A phenylalanine on a helix of the target, an SRPBCC domain-containing protein from Betaproteobacteria, sits in the middle of the site, with both interface helices of an 86-residue minibinder against it. All structures and effects here come from computational prediction, and none has been confirmed by experiment.

Target: MRVFVWLSFSILVLLMSQPARASDAIVTEGVIDATVGAVWRAWTTSEGLRSWLAPHAEIDLRIDGVMRSNYDPKSSLGGSGTIENKILAFEPQRMLSIKVTKAPEKFPFKSIVHEMWTVLYFQSTSDGKTLLRIVGMGFGTDEESQKMKDYFMRGNAFTLSQLQTYFRR

Starting binder: MSPFKSEEERREWERDLREAVDIFAYQIERLKNATPEELARAMDFLIGMLADMAATEGIAEETKRFAREKLDKYAPRWREAKRRAQ

That phenylalanine is F158. Binder helix 2 lies along the target stretch from Y151 to R168, while helix 1 also reaches the target loops bearing Y71 and K106. Each design modifies the incumbent, the best design so far, and every substitution is in the binder.

The first design, D16A, replaces a helix 1 aspartate that rests against target K106. Predicted binding comes out stronger than for the starting binder, and D16A becomes the incumbent. The alanine still touches K106, so the contacts do not explain the gain, though alanine's greater helix propensity may contribute.

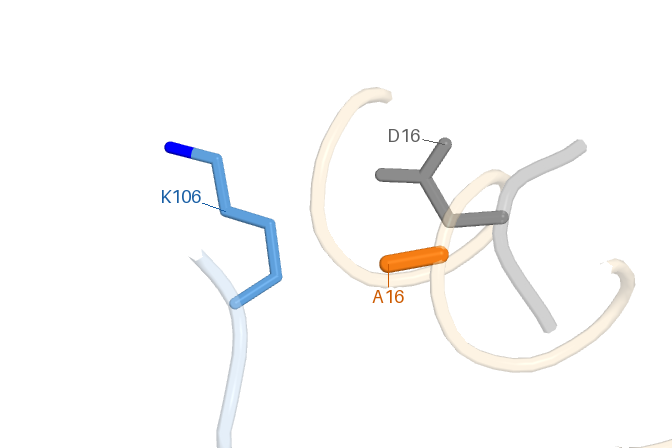
D16A beside target K106, with the old side chain gray, the new one orange and target residues blue. Dashes in these pictures mark polar contacts in a single prediction; the text goes by what most predictions agree on, which may be fewer bonds.

A42R changes a helix 2 alanine that lies against target F158. This variant is predicted to bind much less tightly than the incumbent. The binder adopts a different pose, in which R42 has no consistent target contact. A long, charged side chain probably cannot fit where the methyl group sat.

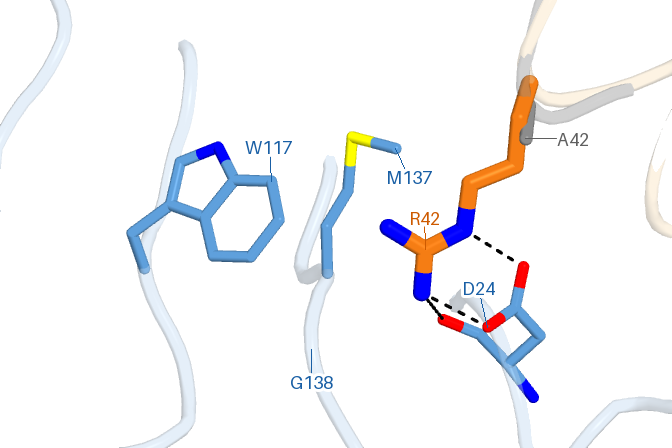
A42R near target D24, W117 and M137, with the old binder overlaid on the new pose.

E38D/D52F alters two helix 2 acids. E38 hydrogen-bonds to target S161 through its backbone and also to T165, contacts Q164 and forms a salt bridge with R168, while D52 pairs with target R154. The variant looks like a far worse binder in the model, which finds no reliable placement for it. Shortening one acid and removing the other could break both salt bridges, but their effects cannot be separated.

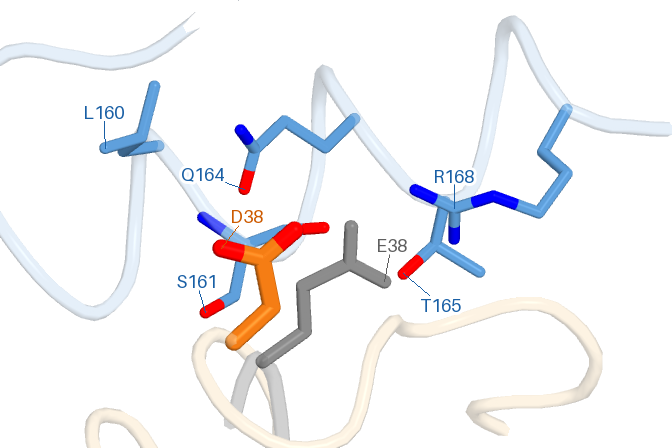
E38D overlaid on the earlier pose, near target S161, Q164, T165 and R168.

G48Y puts a ring on a helix 2 glycine that only grazes target R154. Computed binding comes out far weaker than for the incumbent. Y48 lies against R154, and binder D52 loses its salt bridge to that arginine, suggesting that the new contact displaces a more valuable one.

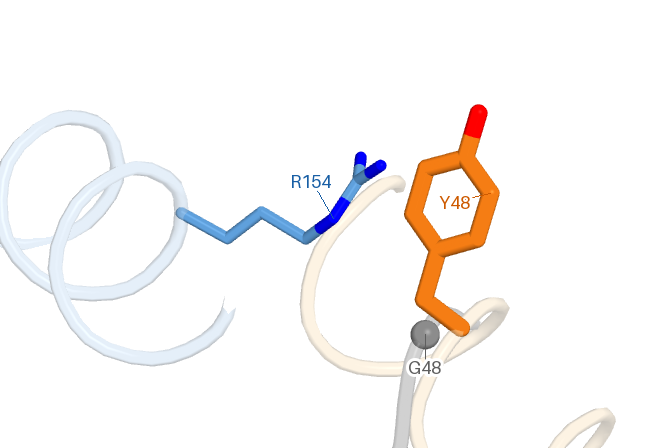
G48Y beside target R154.

Q27K replaces a helix 1 glutamine that hydrogen-bonds to the backbone of target Y71 and touches F158. The variant is expected to bind much less tightly. K27 contacts Y71 and F158, but its hydrogen bond goes to the backbone of target L53. Losing the Y71 bond and placing a charge among aromatic rings may both be costly.

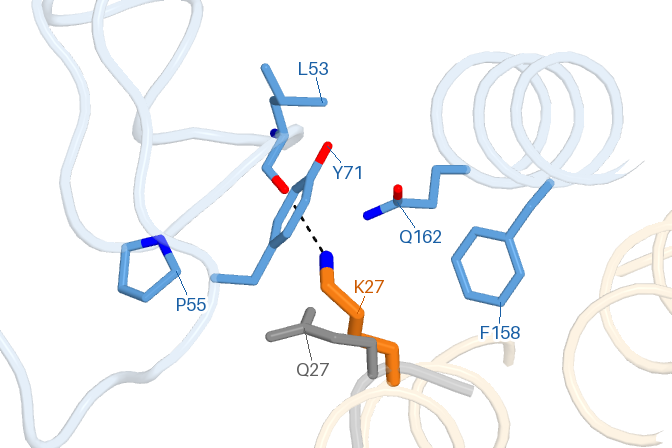
Q27K among target L53, Y71 and F158.

L31I changes the leucine in the binder's connecting loop, which rests on target Q162 and T165. In the model this looks like a far worse binder. I31 only brushes T165, binder Q27 loses its Y71 bond, and E38 loses its packing on S161 and its bond to T165. Leucine's shape seems to help seat both helices.

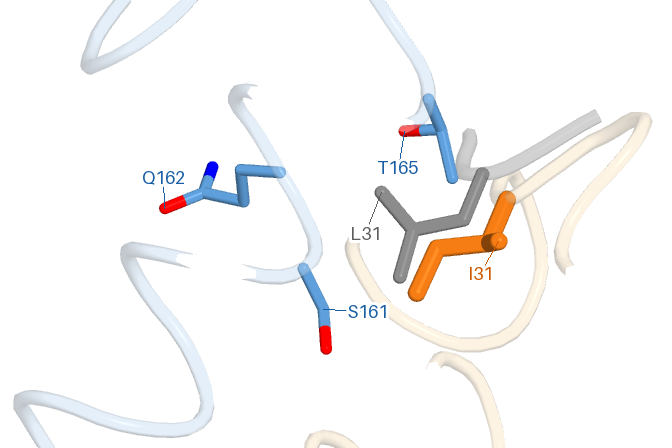
L31I near target S161, Q162 and T165.

A42F places an aromatic ring where the alanine meets target F158. Predicted binding comes out far weaker. The binder moves to another surface, with F42 against target Q123, L131 and R133. A hydrophobic side chain also disrupts the pose, which points to size as the problem.

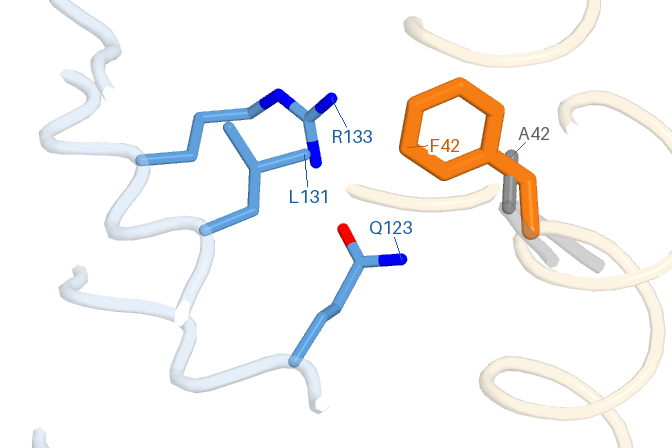
A42F near target Q123, L131 and R133, with the old binder overlaid on the new pose.

E12Q/A42M changes the same alanine along with a helix 1 glutamate that forms a salt bridge with target K106. The variant is predicted to bind much less tightly. Q12 hydrogen-bonds to K106 and M42 touches F158 and S161, but binder Q27 loses Y71 and F158, and R41 loses L160. Crowding by methionine is plausible, although the lost charge could also matter.

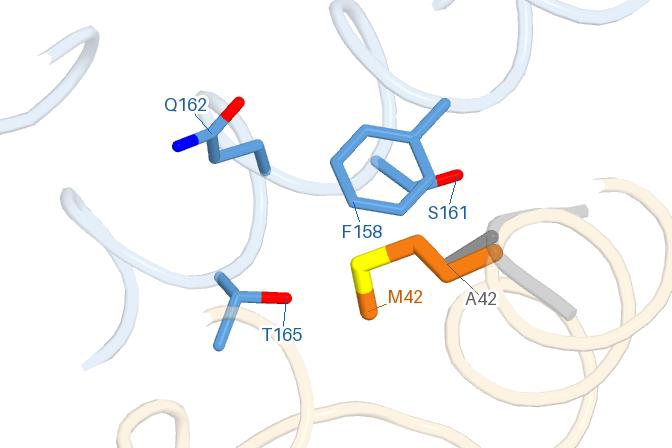
A42M among target F158, S161, Q162 and T165.

R41W/F45R alters two helix 2 residues. R41 lies along target A157 and L160 and hydrogen-bonds to S161 and Q164, while F45 contacts Y151, R154, G155 and F158. This looks like a far worse binder computationally, with no dependable pose. It puts a ring in a hydrogen-bonding position and a charge in a largely nonpolar one, and either could be responsible.

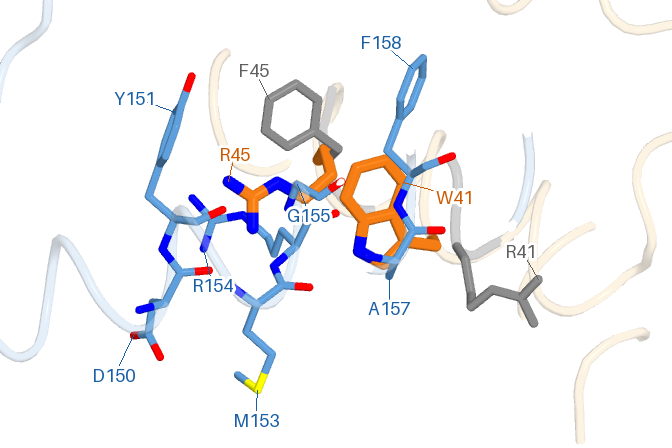
R41W/F45R overlaid on the earlier pose, near target Y151, R154, A157 and F158.

A34E/R41Y changes that arginine again, together with a loop alanine that lightly touches target T165 and R168. Modelled binding comes out far weaker. The binder cannot be placed with confidence, and this pair alone does not show which substitution is at fault.

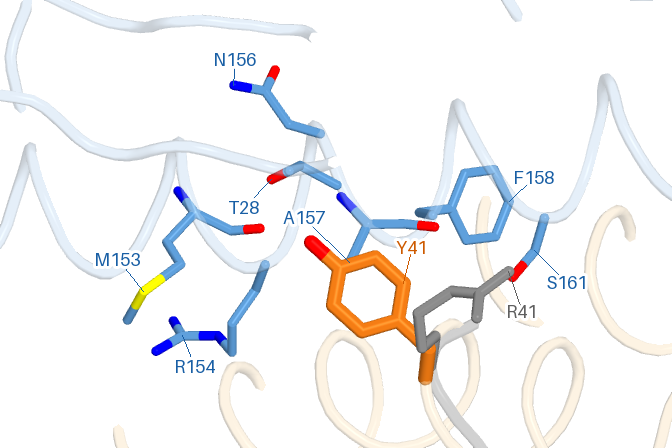
R41Y overlaid on the earlier pose, near target R154, A157, F158 and S161.

A34E alone tests the loop alanine at the edge of target T165 and R168. The variant is expected to bind much less tightly. E34 stays marginal and forms no salt bridge with R168, while the binder loses the Q27 bond to Y71, the L31 contact with Q162 and the E38 bond to T165. The glutamate may disturb the loop or repel nearby E38.

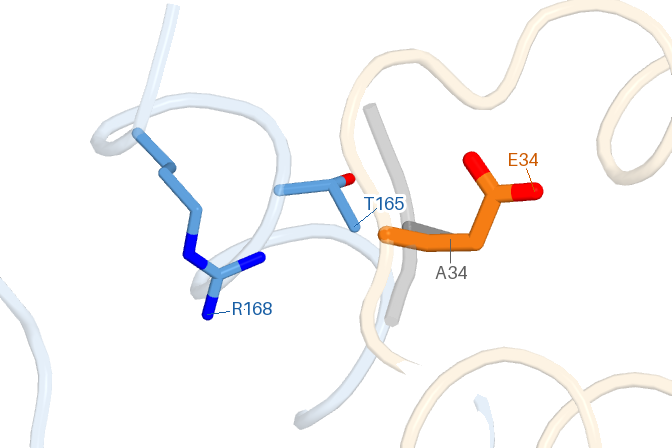
A34E beside target T165 and R168.

R41Y alone replaces the arginine that spans target A157 to Q164. In the prediction it looks like a far worse binder, again without a credible pose. Each half of the previous pair is thus harmful by itself. A rigid ring probably cannot reproduce arginine's flexible nonpolar stem and hydrogen-bonding tip.

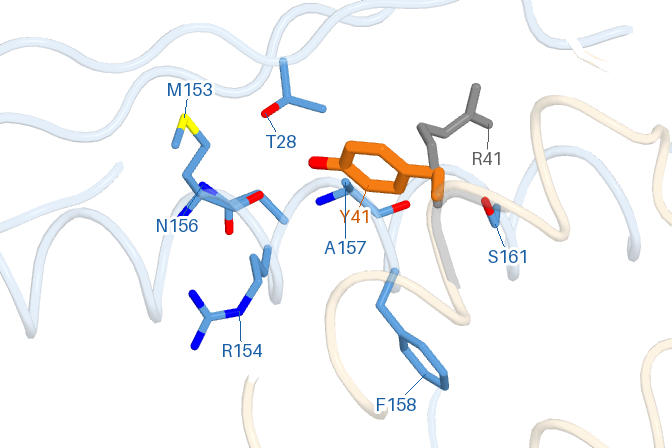
R41Y overlaid on the earlier pose, near target N156, A157, F158 and S161.

E38H replaces the glutamate that engages target S161, Q164, T165 and R168. Predicted binding comes out far weaker. H38 keeps the backbone bond to S161 and hydrogen-bonds to Q164, and binder T35 now touches R168. However, the salt bridge, the T165 bond and R41's contact with L160 are gone. The position appears to need glutamate's reach and charge.

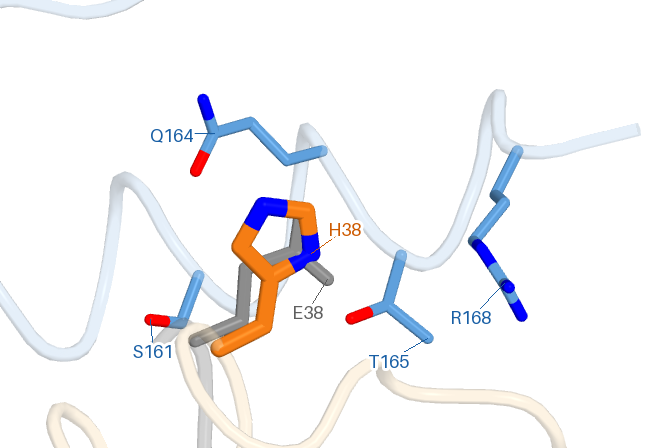
H38 from the E38H substitution among target S161, Q164, T165 and R168.

F24Y adds a hydroxyl to the helix 1 ring that contacts target Y71 and F158. The variant is predicted to bind less tightly than the incumbent. Y24 keeps F158 but loses Y71, as does the Q27 hydrogen bond. The hydroxyl may be hard to accommodate in this aromatic cluster.

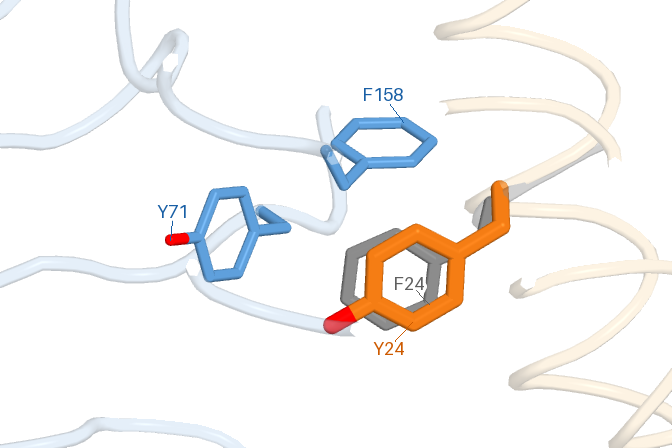
F24Y with target Y71 and F158.

W13Q/Q27N changes a helix 1 tryptophan that only grazes target K106 and the glutamine that touches F158 and bonds to Y71. It looks like a better binder in the model and becomes the incumbent, retaining D16A. Q13 hydrogen-bonds to the K106 backbone and N27 keeps the bond to the Y71 backbone, although neither N27 nor F45 now touches F158. The added bond or the shorter amide could account for the gain, as neither substitution is tested alone.

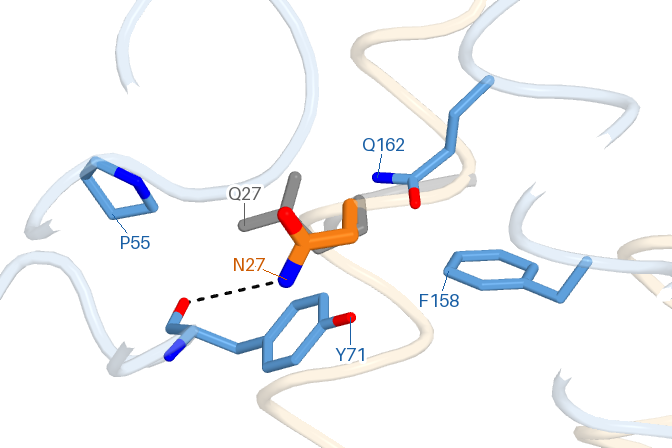
Q27N among target P55, Y71, F158 and Q162.

A16D restores aspartate where the incumbent's alanine rests on target K106. Computed binding comes out weaker. D16 touches the lysine without forming a salt bridge, and F45 regains F158 to no net benefit. Alanine is preferred in both backgrounds, perhaps because it stabilizes the helix.

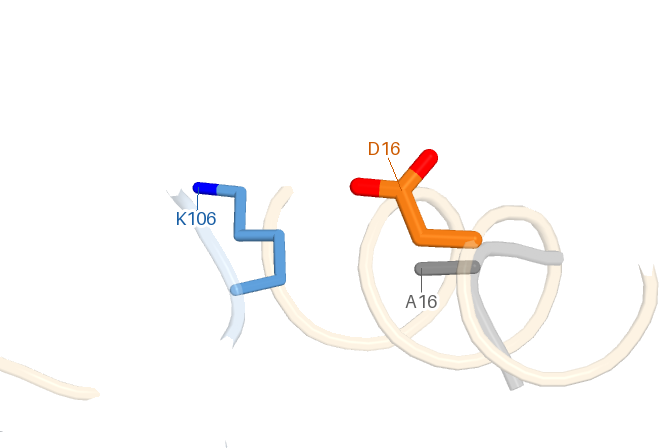
A16D beside target K106.

L31Q/A42R replaces the loop leucine on target Q162 and T165 and the alanine on F158. The variant is expected to bind much less tightly. Q31 only skims Q162, while R42 contacts F158 and hydrogen-bonds to T165 and the S161 backbone. The pose shifts, pulling binder N27 from Y71, E38's packing from S161 and R41 from A157. The new bonds seem to come at the expense of the overall fit.

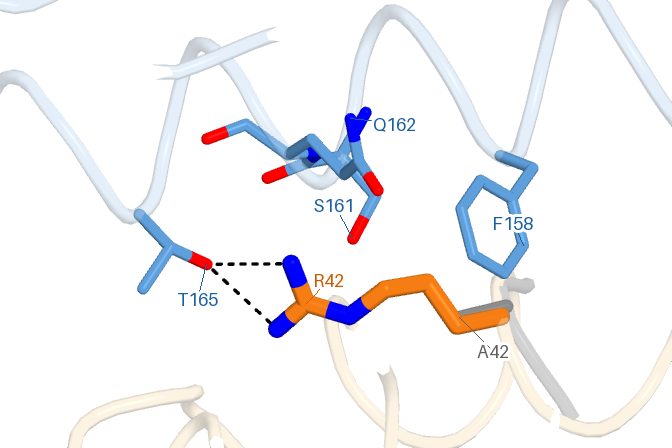
A42R among target F158, S161, Q162 and T165.

L31Q alone isolates the leucine on target Q162 and T165. It looks like a far worse binder in the model. Q31 retains only T165, and although F45 regains F158, binder Y26 loses P73, N27 loses its Y71 bond and R41 loses L160. Together with L31I, this suggests that both shape and nonpolar character matter here.

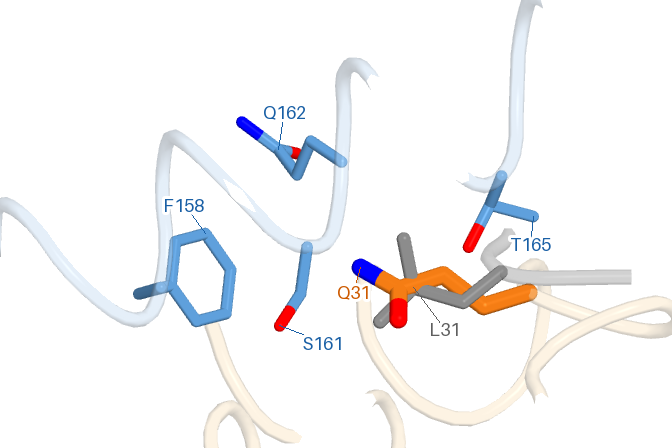
L31Q near target F158, Q162 and T165.

The best design carries W13Q/D16A/Q27N. It has a confidently modelled interface and is predicted to bind far more strongly than the starting binder.

Final binder: MSPFKSEEERREQERALREAVDIFAYNIERLKNATPEELARAMDFLIGMLADMAATEGIAEETKRFAREKLDKYAPRWREAKRRAQ

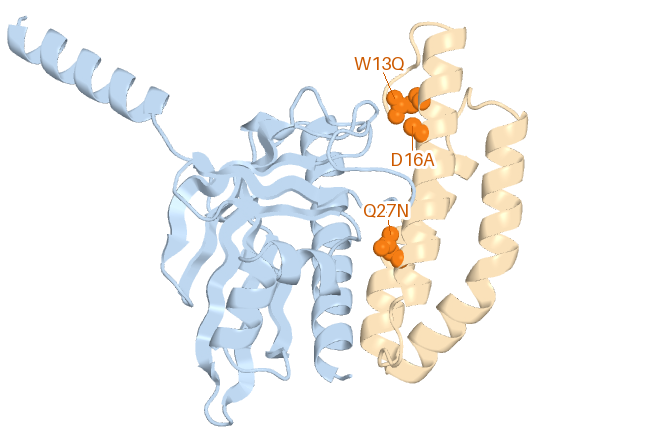
The final complex, with the target pale blue, the binder pale orange and side chains that differ from the start as orange spheres.

For this target, the predictions favor nonpolar cover for F158 from binder F24, I28 and a small A42, with F45 alongside on Y151, R154 and G155. The polar face of that target helix prefers the long, charged E38 and R41, and the binder loop does best with leucine at 31 and alanine at 34. Against the target loops, the predictions favor a neutral amide at 27 bonding to the Y71 backbone and alanine at 16 beside K106. Q13 also suits the site, though its support is shared with N27. They disfavor bulk at 42 or 48, rings at 38 or 41, a hydroxyl on F24, lysine at 27, and new contacts that displace existing hydrogen bonds or salt bridges.